# Side-chain changes in a minibinder against a MarR family regulator

The target was a MarR family winged helix-turn-helix transcriptional regulator from Oscillospiraceae.

Target sequence: MNLREQNELICTCICRQTELYCEWAKRSGMSYNTMMTLYALHLEPGITQTAITQGWLLPKQTVNTVVKELQRQGYVRLEVGKDRKEKRIFFTDSGLAYAQERLGPLFALEDRALEAIGAQAAQAVVTGQLAFTAAFEREVHRGT

Starting binder sequence: GVAELAEAAVELLEEFLEKSEDERFKRLLRRVIRFVEEIGESPEGSNPEIAKQNLEIITEAIREEYEFLQERRRAAQ

Backbone model:
């Protein structure tokens, strides 16, 4: 198998999947960036705004606007860690329920897609992603 | 079998979880441990030989990441 062709197919799939998330968000009344900010808060309780912006490649101003609105609505609380100057973001109980309501249909759709390819293929996708990401990280940081 | 390999993998990964000081890695590792446990608990969902290969690949990838992060920490001291 040609490594260049394999990498280009991976990239193509990533791009198509991103487009599908954008399409779903639009039909759900959310921008892609808003939806992904909620997703990041769901995946990583205590994440900072900087980590969302950098780790999820989301616009800094959009992340800030979403977090401030969620805080105003009582959906998140901000905490200062012992050695951290930037605040950590956690869902409140009502915020968790809100995120589950807004993202639940997306999670169900994702789960059905994995179910459709079967457990063996789903395990292979997760395994390959973990292994490739670890190797790619080492290659990107080689010599730093 | 698969259950025994998953059990051994969990034991090793929990050791990495205890020893690591990288919070992002630890968060990922907790999710990976749950995934490995599920492979060991759900033999009907996978071909046993492929499941064992996946467990070995995951464990090796995580071990290499752990060692990489530990080396970077020592170099920074």
């Amino acid at each position: 198998m040609n490594l260049r062709e394999q990498n280009e197919l991976i990239c193509t799939c990533i791009c198509r999947q991103t487009e599908l998330y954008c399409e779903w968000a639009k039909r759900s009344g959310m921008s892609y960036n808003t939806m992904m900010t909620l997703y990041a808060l769901h995946l990583e309780p205590g994440i900072t705004q900087t980590a969302i912006t950098q780790g999820w490649l989301l616009p800094k101003q959009t992340v800030n606007t979403v977090v401030k609105e969620l805080q105003r609505q009582g959906y998140v609380r901000l905490e200062v860690g012992k050695d951290r100057k930037e605040k950590r973001i956690f869902f409140t109980d009502s915020g968790l329920a809100y995120a589950q309501e807004r993202l639940g249909p997306l999670f169900a759709l994702e789960d059905r897609a994995l179910e459709a390819i079967g457990a063996q293929a789903a395990q292979a996708v997760v395994t390959g992603q973990l292994a490739f990401t670890a190797a790619f990280e080492r290659e990107v940081h080689r010599g730093t | 079998g698969v259950a025994e390999l998953a059990e051994a993998a969990v034991e090793l990964l929990e050791e990495f979880l205890e020893k690591s000081e990288d919070e992002r890695f630890k968060r990922l590792l907790r999710r990976v441990i749950r995934f490995v446990e599920e492979i060991g608990e759900s033999p009907e969902g996978s071909n046993p030989e492929i499941a064992k290969q996946n467990l070995e690949i995951i464990t090796e990838a995580i071990r290499e990441e752990y060692e990489f992060l530990q080396e970077r920490r020592r170099a920074a001291q």

All structures, and all gains, losses and neutral effects described here, were computed rather than measured.

Step 1. The F68W variant was predicted to bind about as well as the starting design, which remained the incumbent, or best design so far. Phe68, in binder helix 3, lay against target Arg138 and His141. Tryptophan kept only the packing with His141. Either aromatic ring seemed able to cover the histidine, and the larger one brought no advantage.

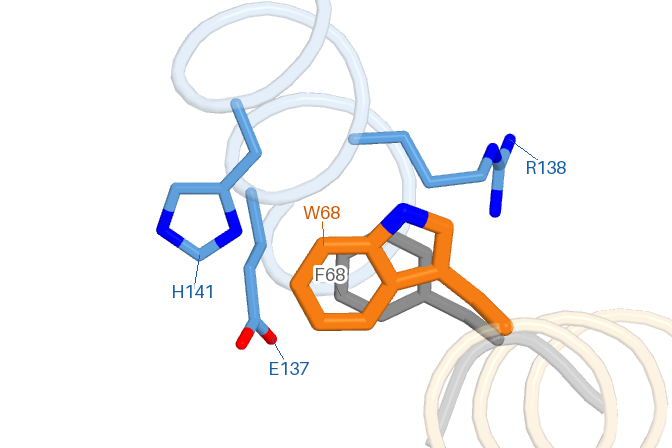
F68W near target Glu137, Arg138 and His141, with the old side chain in gray, the new one in orange and target residues in blue. Throughout, dashed lines are the polar contacts of just the one model drawn; the description keeps to bonds found in a majority of the models.

Step 2. The computed effect of N47S was to leave binding about as it was. Asn47, in the binder loop between helices 2 and 3, only grazed target Gln120, and serine did the same. Exchanging one small polar side chain for another hardly altered this marginal contact, and Asn47 was retained.

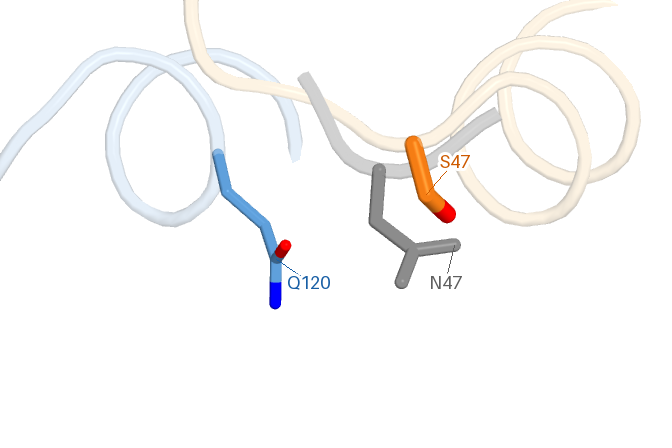
N47S beside target Gln120.

Step 3. When R31Q+I39V was tried, modelled binding dropped. In binder helix 2, Arg31 had donated a hydrogen bond to the backbone of target Leu43, and Ile39 had rested on target Gln123. The variant could not be placed reliably on the target. Both replacements were shorter and may have fallen short of their partners, but their effects could not be separated. Neither was kept.

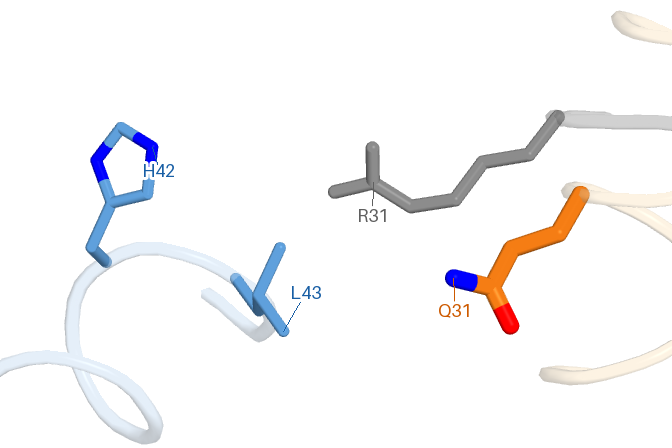
R31Q with target His42 and Leu43.

Step 4. The predicted change in binding for R27Q was negligible. Arg27, in binder helix 2, packed against target Glu44 and formed a salt bridge with it, but also lay near the positive charge of target Arg88. Glutamine preserved the packing while removing both the attraction and the repulsion, which may have roughly cancelled. Arg27 stayed.

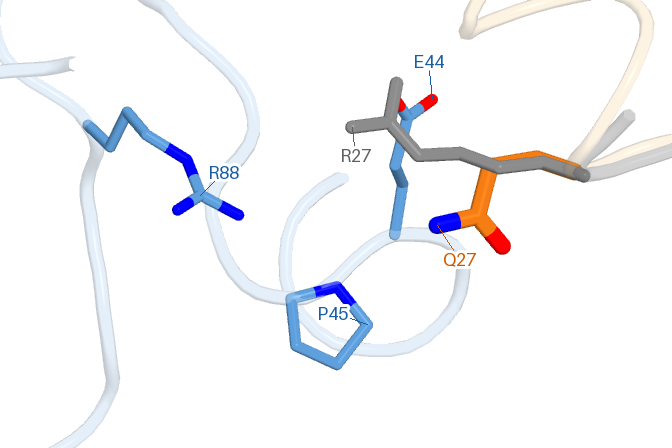
R27Q with target Glu44, Pro45 and Arg88.

Step 5. The binder bearing N54L underperformed the incumbent in the predictions and was discarded. Asn54, in binder helix 3, had sat against target Thr127, and no dependable arrangement of the complex emerged with leucine. The two side chains are similar in size, but leucine cannot form side-chain hydrogen bonds, so the loss suggested that this site favored a polar group.

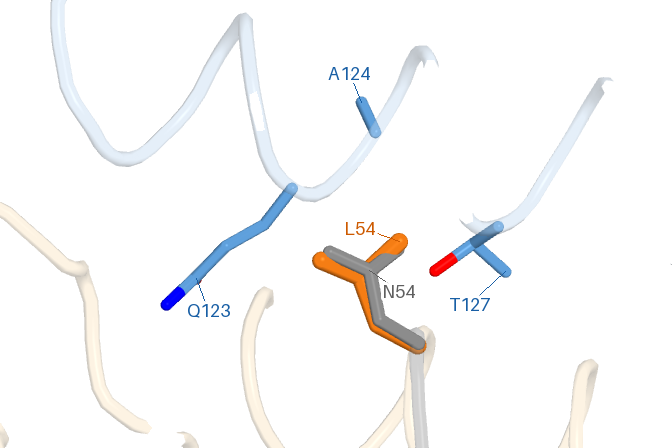
N54L with target Gln123, Ala124 and Thr127.

Step 6. The V32T+A61L variant was predicted to bind far worse and was rejected. Val32 in binder helix 2 had touched target Leu130, while Ala61 in helix 3 had faced target Ala131. The new contacts were too uncertain to describe. Two facing alanines let helices approach closely, so leucine may have wedged them apart. Threonine also brought a hydroxyl to a nonpolar contact, and either mutation could have contributed.

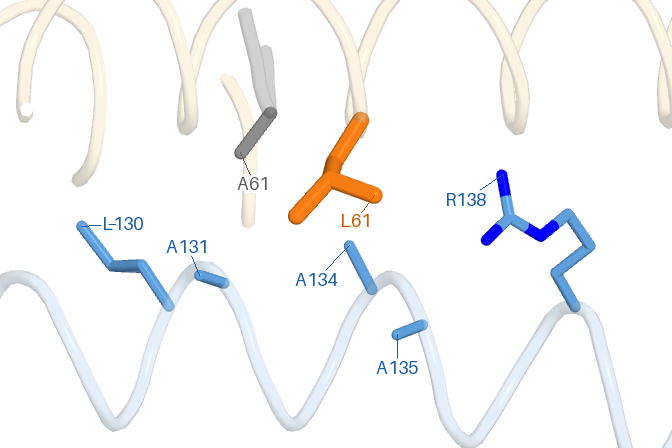
A61L amid target Leu130, Ala131, Ala134, Ala135 and Arg138.

Step 7. The effect of I39F was to reduce predicted binding. Binder Ile39 had packed against target Gln123, whereas the phenylalanine variant had no well-defined position on the target. Since both residues are hydrophobic, the likelier difficulty was shape, with a broad, rigid ring replacing a compact branched chain. Ile39 was retained.

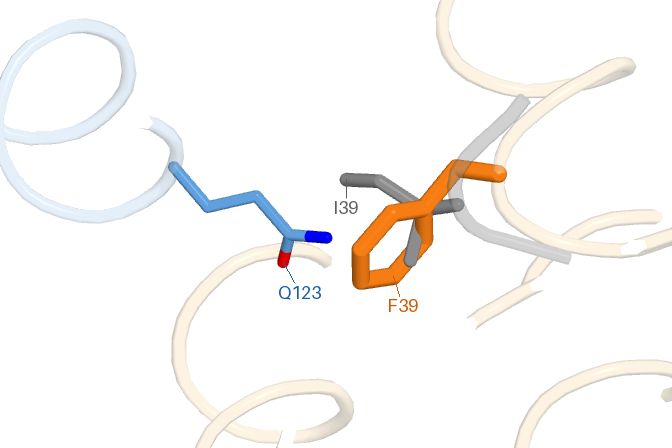
I39F near target Gln123, with the variant superimposed on the earlier design's pose.

Step 8. With E64Y, modelled binding held steady. Glu64, in binder helix 3, lay along target Arg138 and formed a salt bridge with it. Tyrosine packed against the same arginine and made a hydrogen bond to it. One polar interaction apparently substituted for the other, and the incumbent was unchanged.

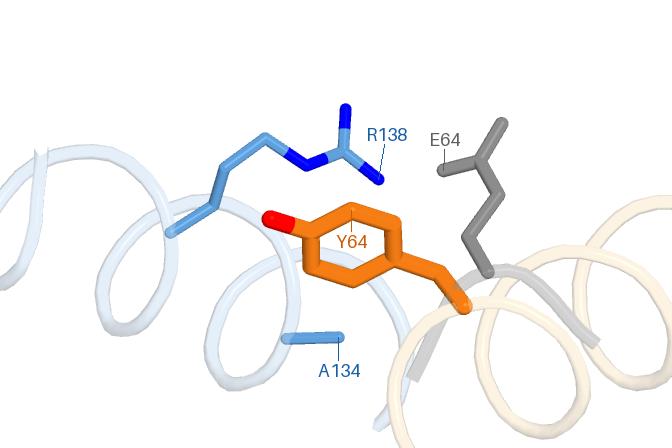
E64Y with target Ala134 and Arg138.

Step 9. For S46G, the calculations showed no appreciable change in binding. Ser46, in the binder loop, made only glancing contact with target Gln123, and glycine made no persistent contact at all. The serine side chain seemed to contribute little in this design, but removing it gained nothing, so it stayed.

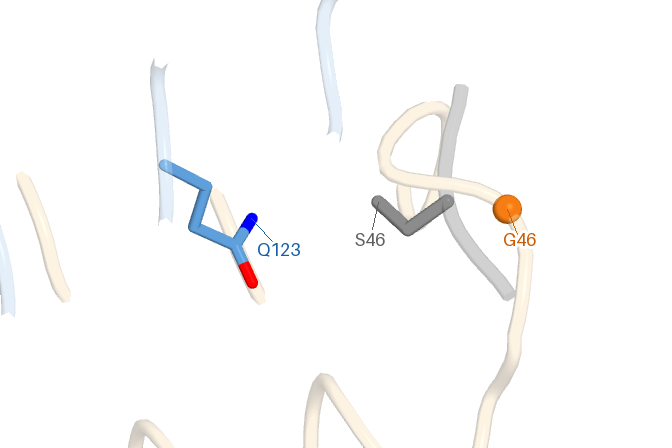
S46G beside target Gln123.

Step 10. The binder carrying I50H was predicted to perform like the incumbent. Ile50, early in binder helix 3, rested on target Gln120. Histidine kept that contact and also reached target Ala124. The position thus tolerated a more polar ring, although the contacts did not explain why the wider reach brought no benefit. The mutation was not adopted.

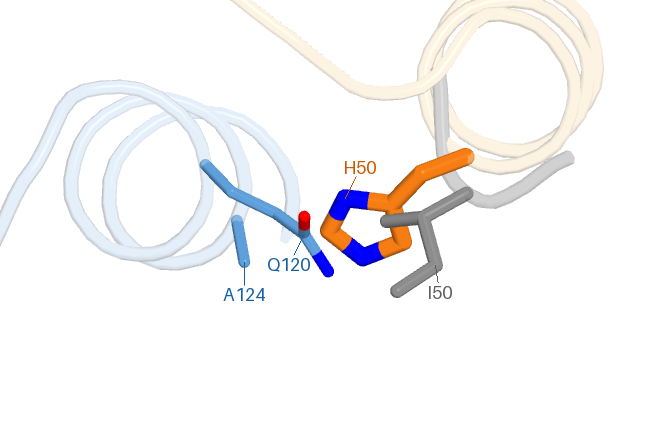
I50H with target Gln120 and Ala124.

Step 11. The N47P variant was predicted to bind the target better and became the incumbent. Where binder Asn47 had only brushed target Gln120, proline packed against it. The proline ring restricts the backbone and presents a small nonpolar surface, so it may have both steadied the loop and improved the fit. Serine, which had been neutral here, offered neither property.

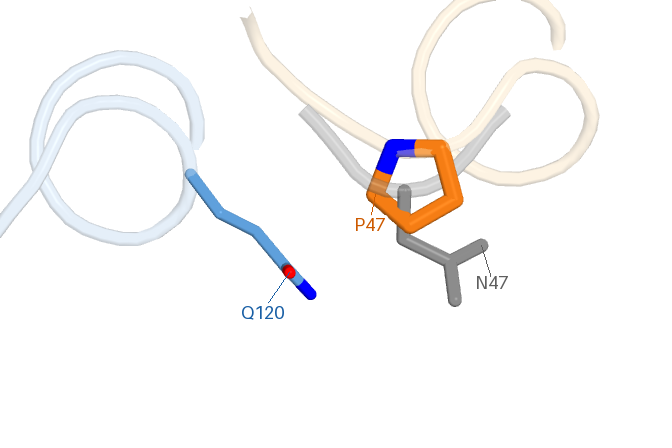
N47P beside target Gln120.

Step 12. The effect of E65N was to strengthen predicted binding. Glu65, in binder helix 3, had held a negative charge close to target Glu137. Asparagine instead lay against target Ala134 and formed hydrogen bonds with both Glu137 and Arg138. A neutral amide can donate to a carboxylate and accept from an arginine, so the gain probably combined relief of repulsion with a better polar match. E65N was carried forward with N47P.

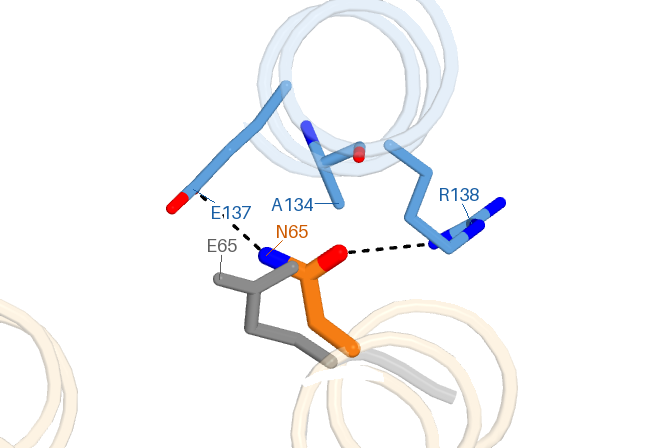
E65N with target Ala134, Glu137 and Arg138.

Step 13. When I39A was introduced, modelled binding fell sharply. Alanine did not maintain the contact that binder Ile39 had made with target Gln123. The losses also spread: binder Arg31 lost its hydrogen bond to the target Leu43 backbone, and binder Phe35 and Pro47 no longer packed against target Gln123 and Gln120, respectively. Ile39 appeared to help seat this whole region, and it was retained.

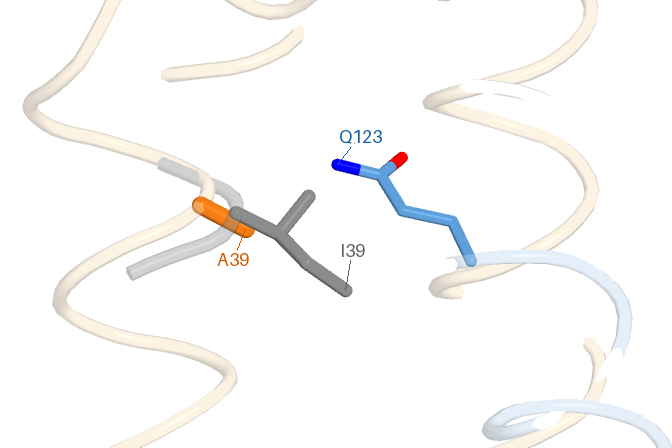
I39A beside target Gln123.

Step 14. The predicted change in binding for V32A+S46V was an increase, and both mutations entered the incumbent. In the binder loop, Ser46 had by now formed a hydrogen bond with target Gln123, which valine exchanged for packing against target Ala119 and Gln123. In helix 2, Ala32 only skimmed target Leu130, on which Val32 had rested, but binder Leu28 now packed there. Binder Ile50 also regained its contact with target Gln120. The binder may have settled into a better fit, although neither mutation was tested alone and the credit belonged to the pair.

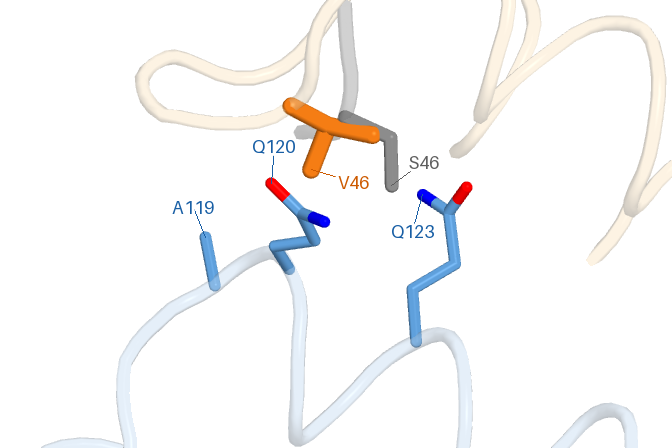
S46V with target Ala119, Gln120 and Gln123.

Step 15. The T59A variant bound about as well as the incumbent, according to the predictions. Position 59 lay in binder helix 3, where neither threonine nor alanine made lasting contact with the target. The result was consistent with a side chain outside the interface, and Thr59 was left in place.

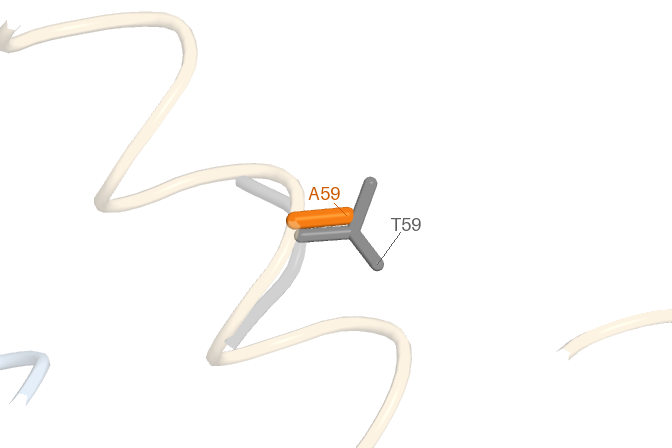
T59A, with no target residue near enough to be drawn.

Step 16. The computed effect of L28I+I58R was to weaken binding greatly. Leu28 in binder helix 2 had met target Leu130, and Ile58 in helix 3 had covered target Thr127 and Leu130. The variant gave no trustworthy model of the complex. A long, charged arginine would plausibly be costly to bury in this largely nonpolar patch, but moving the branch point of residue 28 could also have disturbed the packing. Both mutations were dropped.

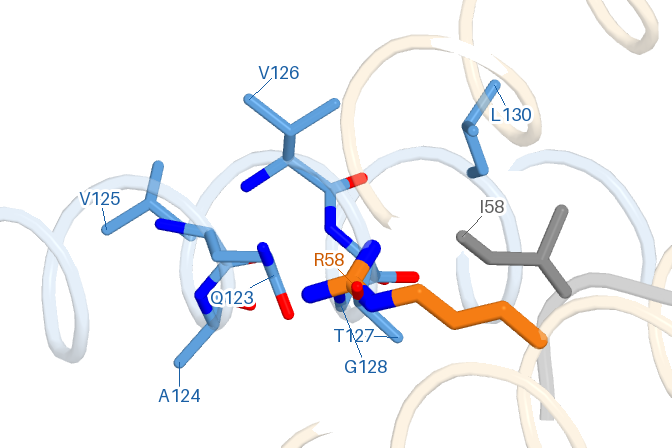
I58R near target residues including Val126, Thr127 and Leu130, with the variant superimposed on the earlier design's pose.

Step 17. With R27Y+P47Y, modelled binding dropped steeply, and the pair was rejected. Binder Tyr27 still lay against target Glu44 but lacked the salt bridge of Arg27. In the loop, Pro47 touched target Gln120 only lightly in this incumbent, and Tyr47 made a backbone hydrogen bond to that residue. Losing the salt bridge had been tolerated in step 4, though a repulsion had been relieved there too. The lost charge pair, a looser loop or the bulk of the new rings could each have mattered.

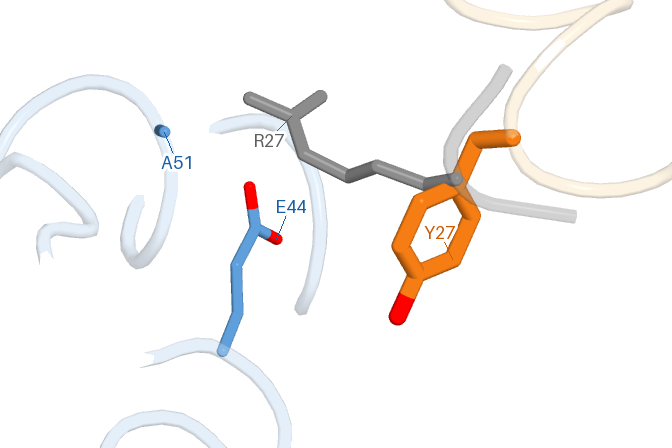
R27Y with target Glu44 and Ala51.

Step 18. The binder bearing R24M roughly matched the incumbent in predicted binding. Arg24, near the start of binder helix 2, made only faint contact with target Gln54 and Gly55, and methionine had no consistent partner. The positive charge at this edge of the interface seemed dispensable, but the exchange offered no gain and was not kept.

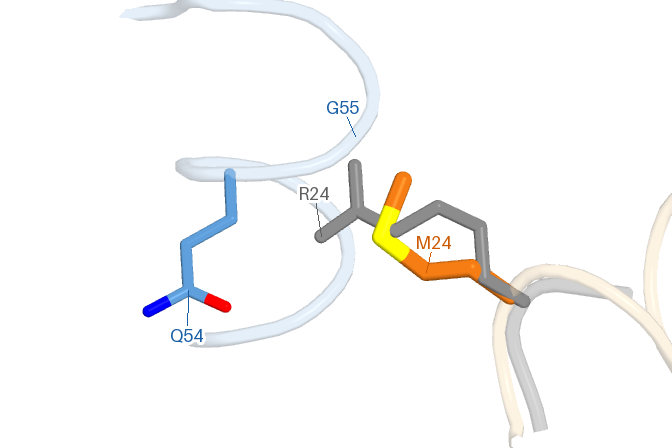
R24M with target Gln54 and Gly55.

Step 19. The I39A variant, now made in the incumbent containing V32A+S46V, was predicted to bind worse. Binder Ile39 packed against target Gln123, which alanine scarcely reached. The penalty was smaller than in step 13, perhaps because binder Val46 now also rested on Gln123. Isoleucine was nevertheless favored in both backgrounds and was retained.

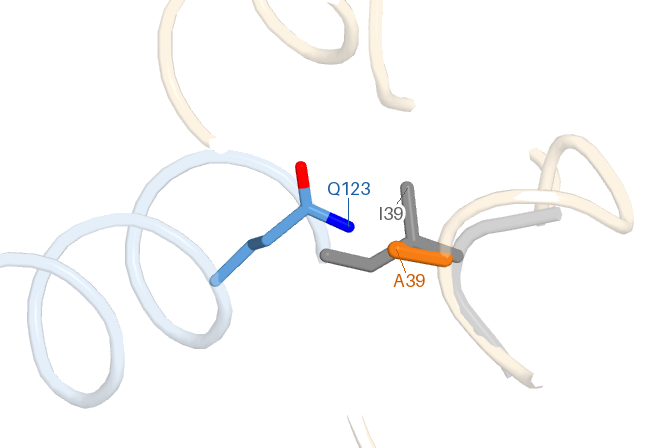
I39A near target Gln123.

The best design overall was the incumbent established in step 14, which carried V32A+S46V+N47P+E65N. It was predicted to bind far better than the starting design, and its interface was modelled with confidence.

Final binder sequence: GVAELAEAAVELLEEFLEKSEDERFKRLLRRAIRFVEEIGESPEGVPPEIAKQNLEIITEAIRENYEFLQERRRAAQ

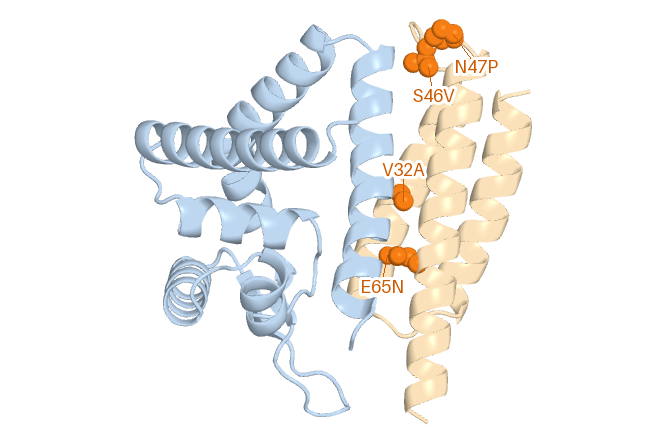
The whole final complex, with the target in pale blue, the binder in pale orange and the side chains that differ from the start as orange spheres.

Taken together, the predictions favored a binder that covered the target helix from Ala119 to His141, with closely fitted nonpolar side chains at the center. Binder Leu28 and Ile58 met target Leu130, Ile57 and Ile58 met Thr127, Phe35 met Gln123 and Val126, and the small Ala61 faced Ala131. Against target Gln123, binder position 39 favored isoleucine over both a smaller and a larger residue. Position 54 favored polar asparagine over leucine, and in the final model it packed against target Thr127 and hydrogen-bonded to Gln123.

Around this center, the predictions favored compact, conformationally restricted residues in the binder loop: proline at 47 near target Gln120, and valine at 46 against Ala119 and Gln123, the latter tested only with alanine at 32. At binder position 65, a neutral amide suited the adjacent opposite charges of target Glu137 and Arg138. Nearby, position 64 accepted either glutamate or tyrosine as a polar partner for Arg138, and position 68 accepted either phenylalanine or tryptophan against His141. Binder Arg27 and Arg31 reached a second patch at target Glu44 and Leu43, although glutamine served about equally at 27 in the starting design.

The predictions argued against a negative charge facing target Glu137, a marked change of size at binder position 39, and leucine at 54. They also disfavored R31Q+I39V, V32T+A61L, L28I+I58R and R27Y+P47Y. Those paired results could not assign blame to a single mutation, but they suggested caution about adding bulk opposite target Ala131 or burying a charge beside Leu130.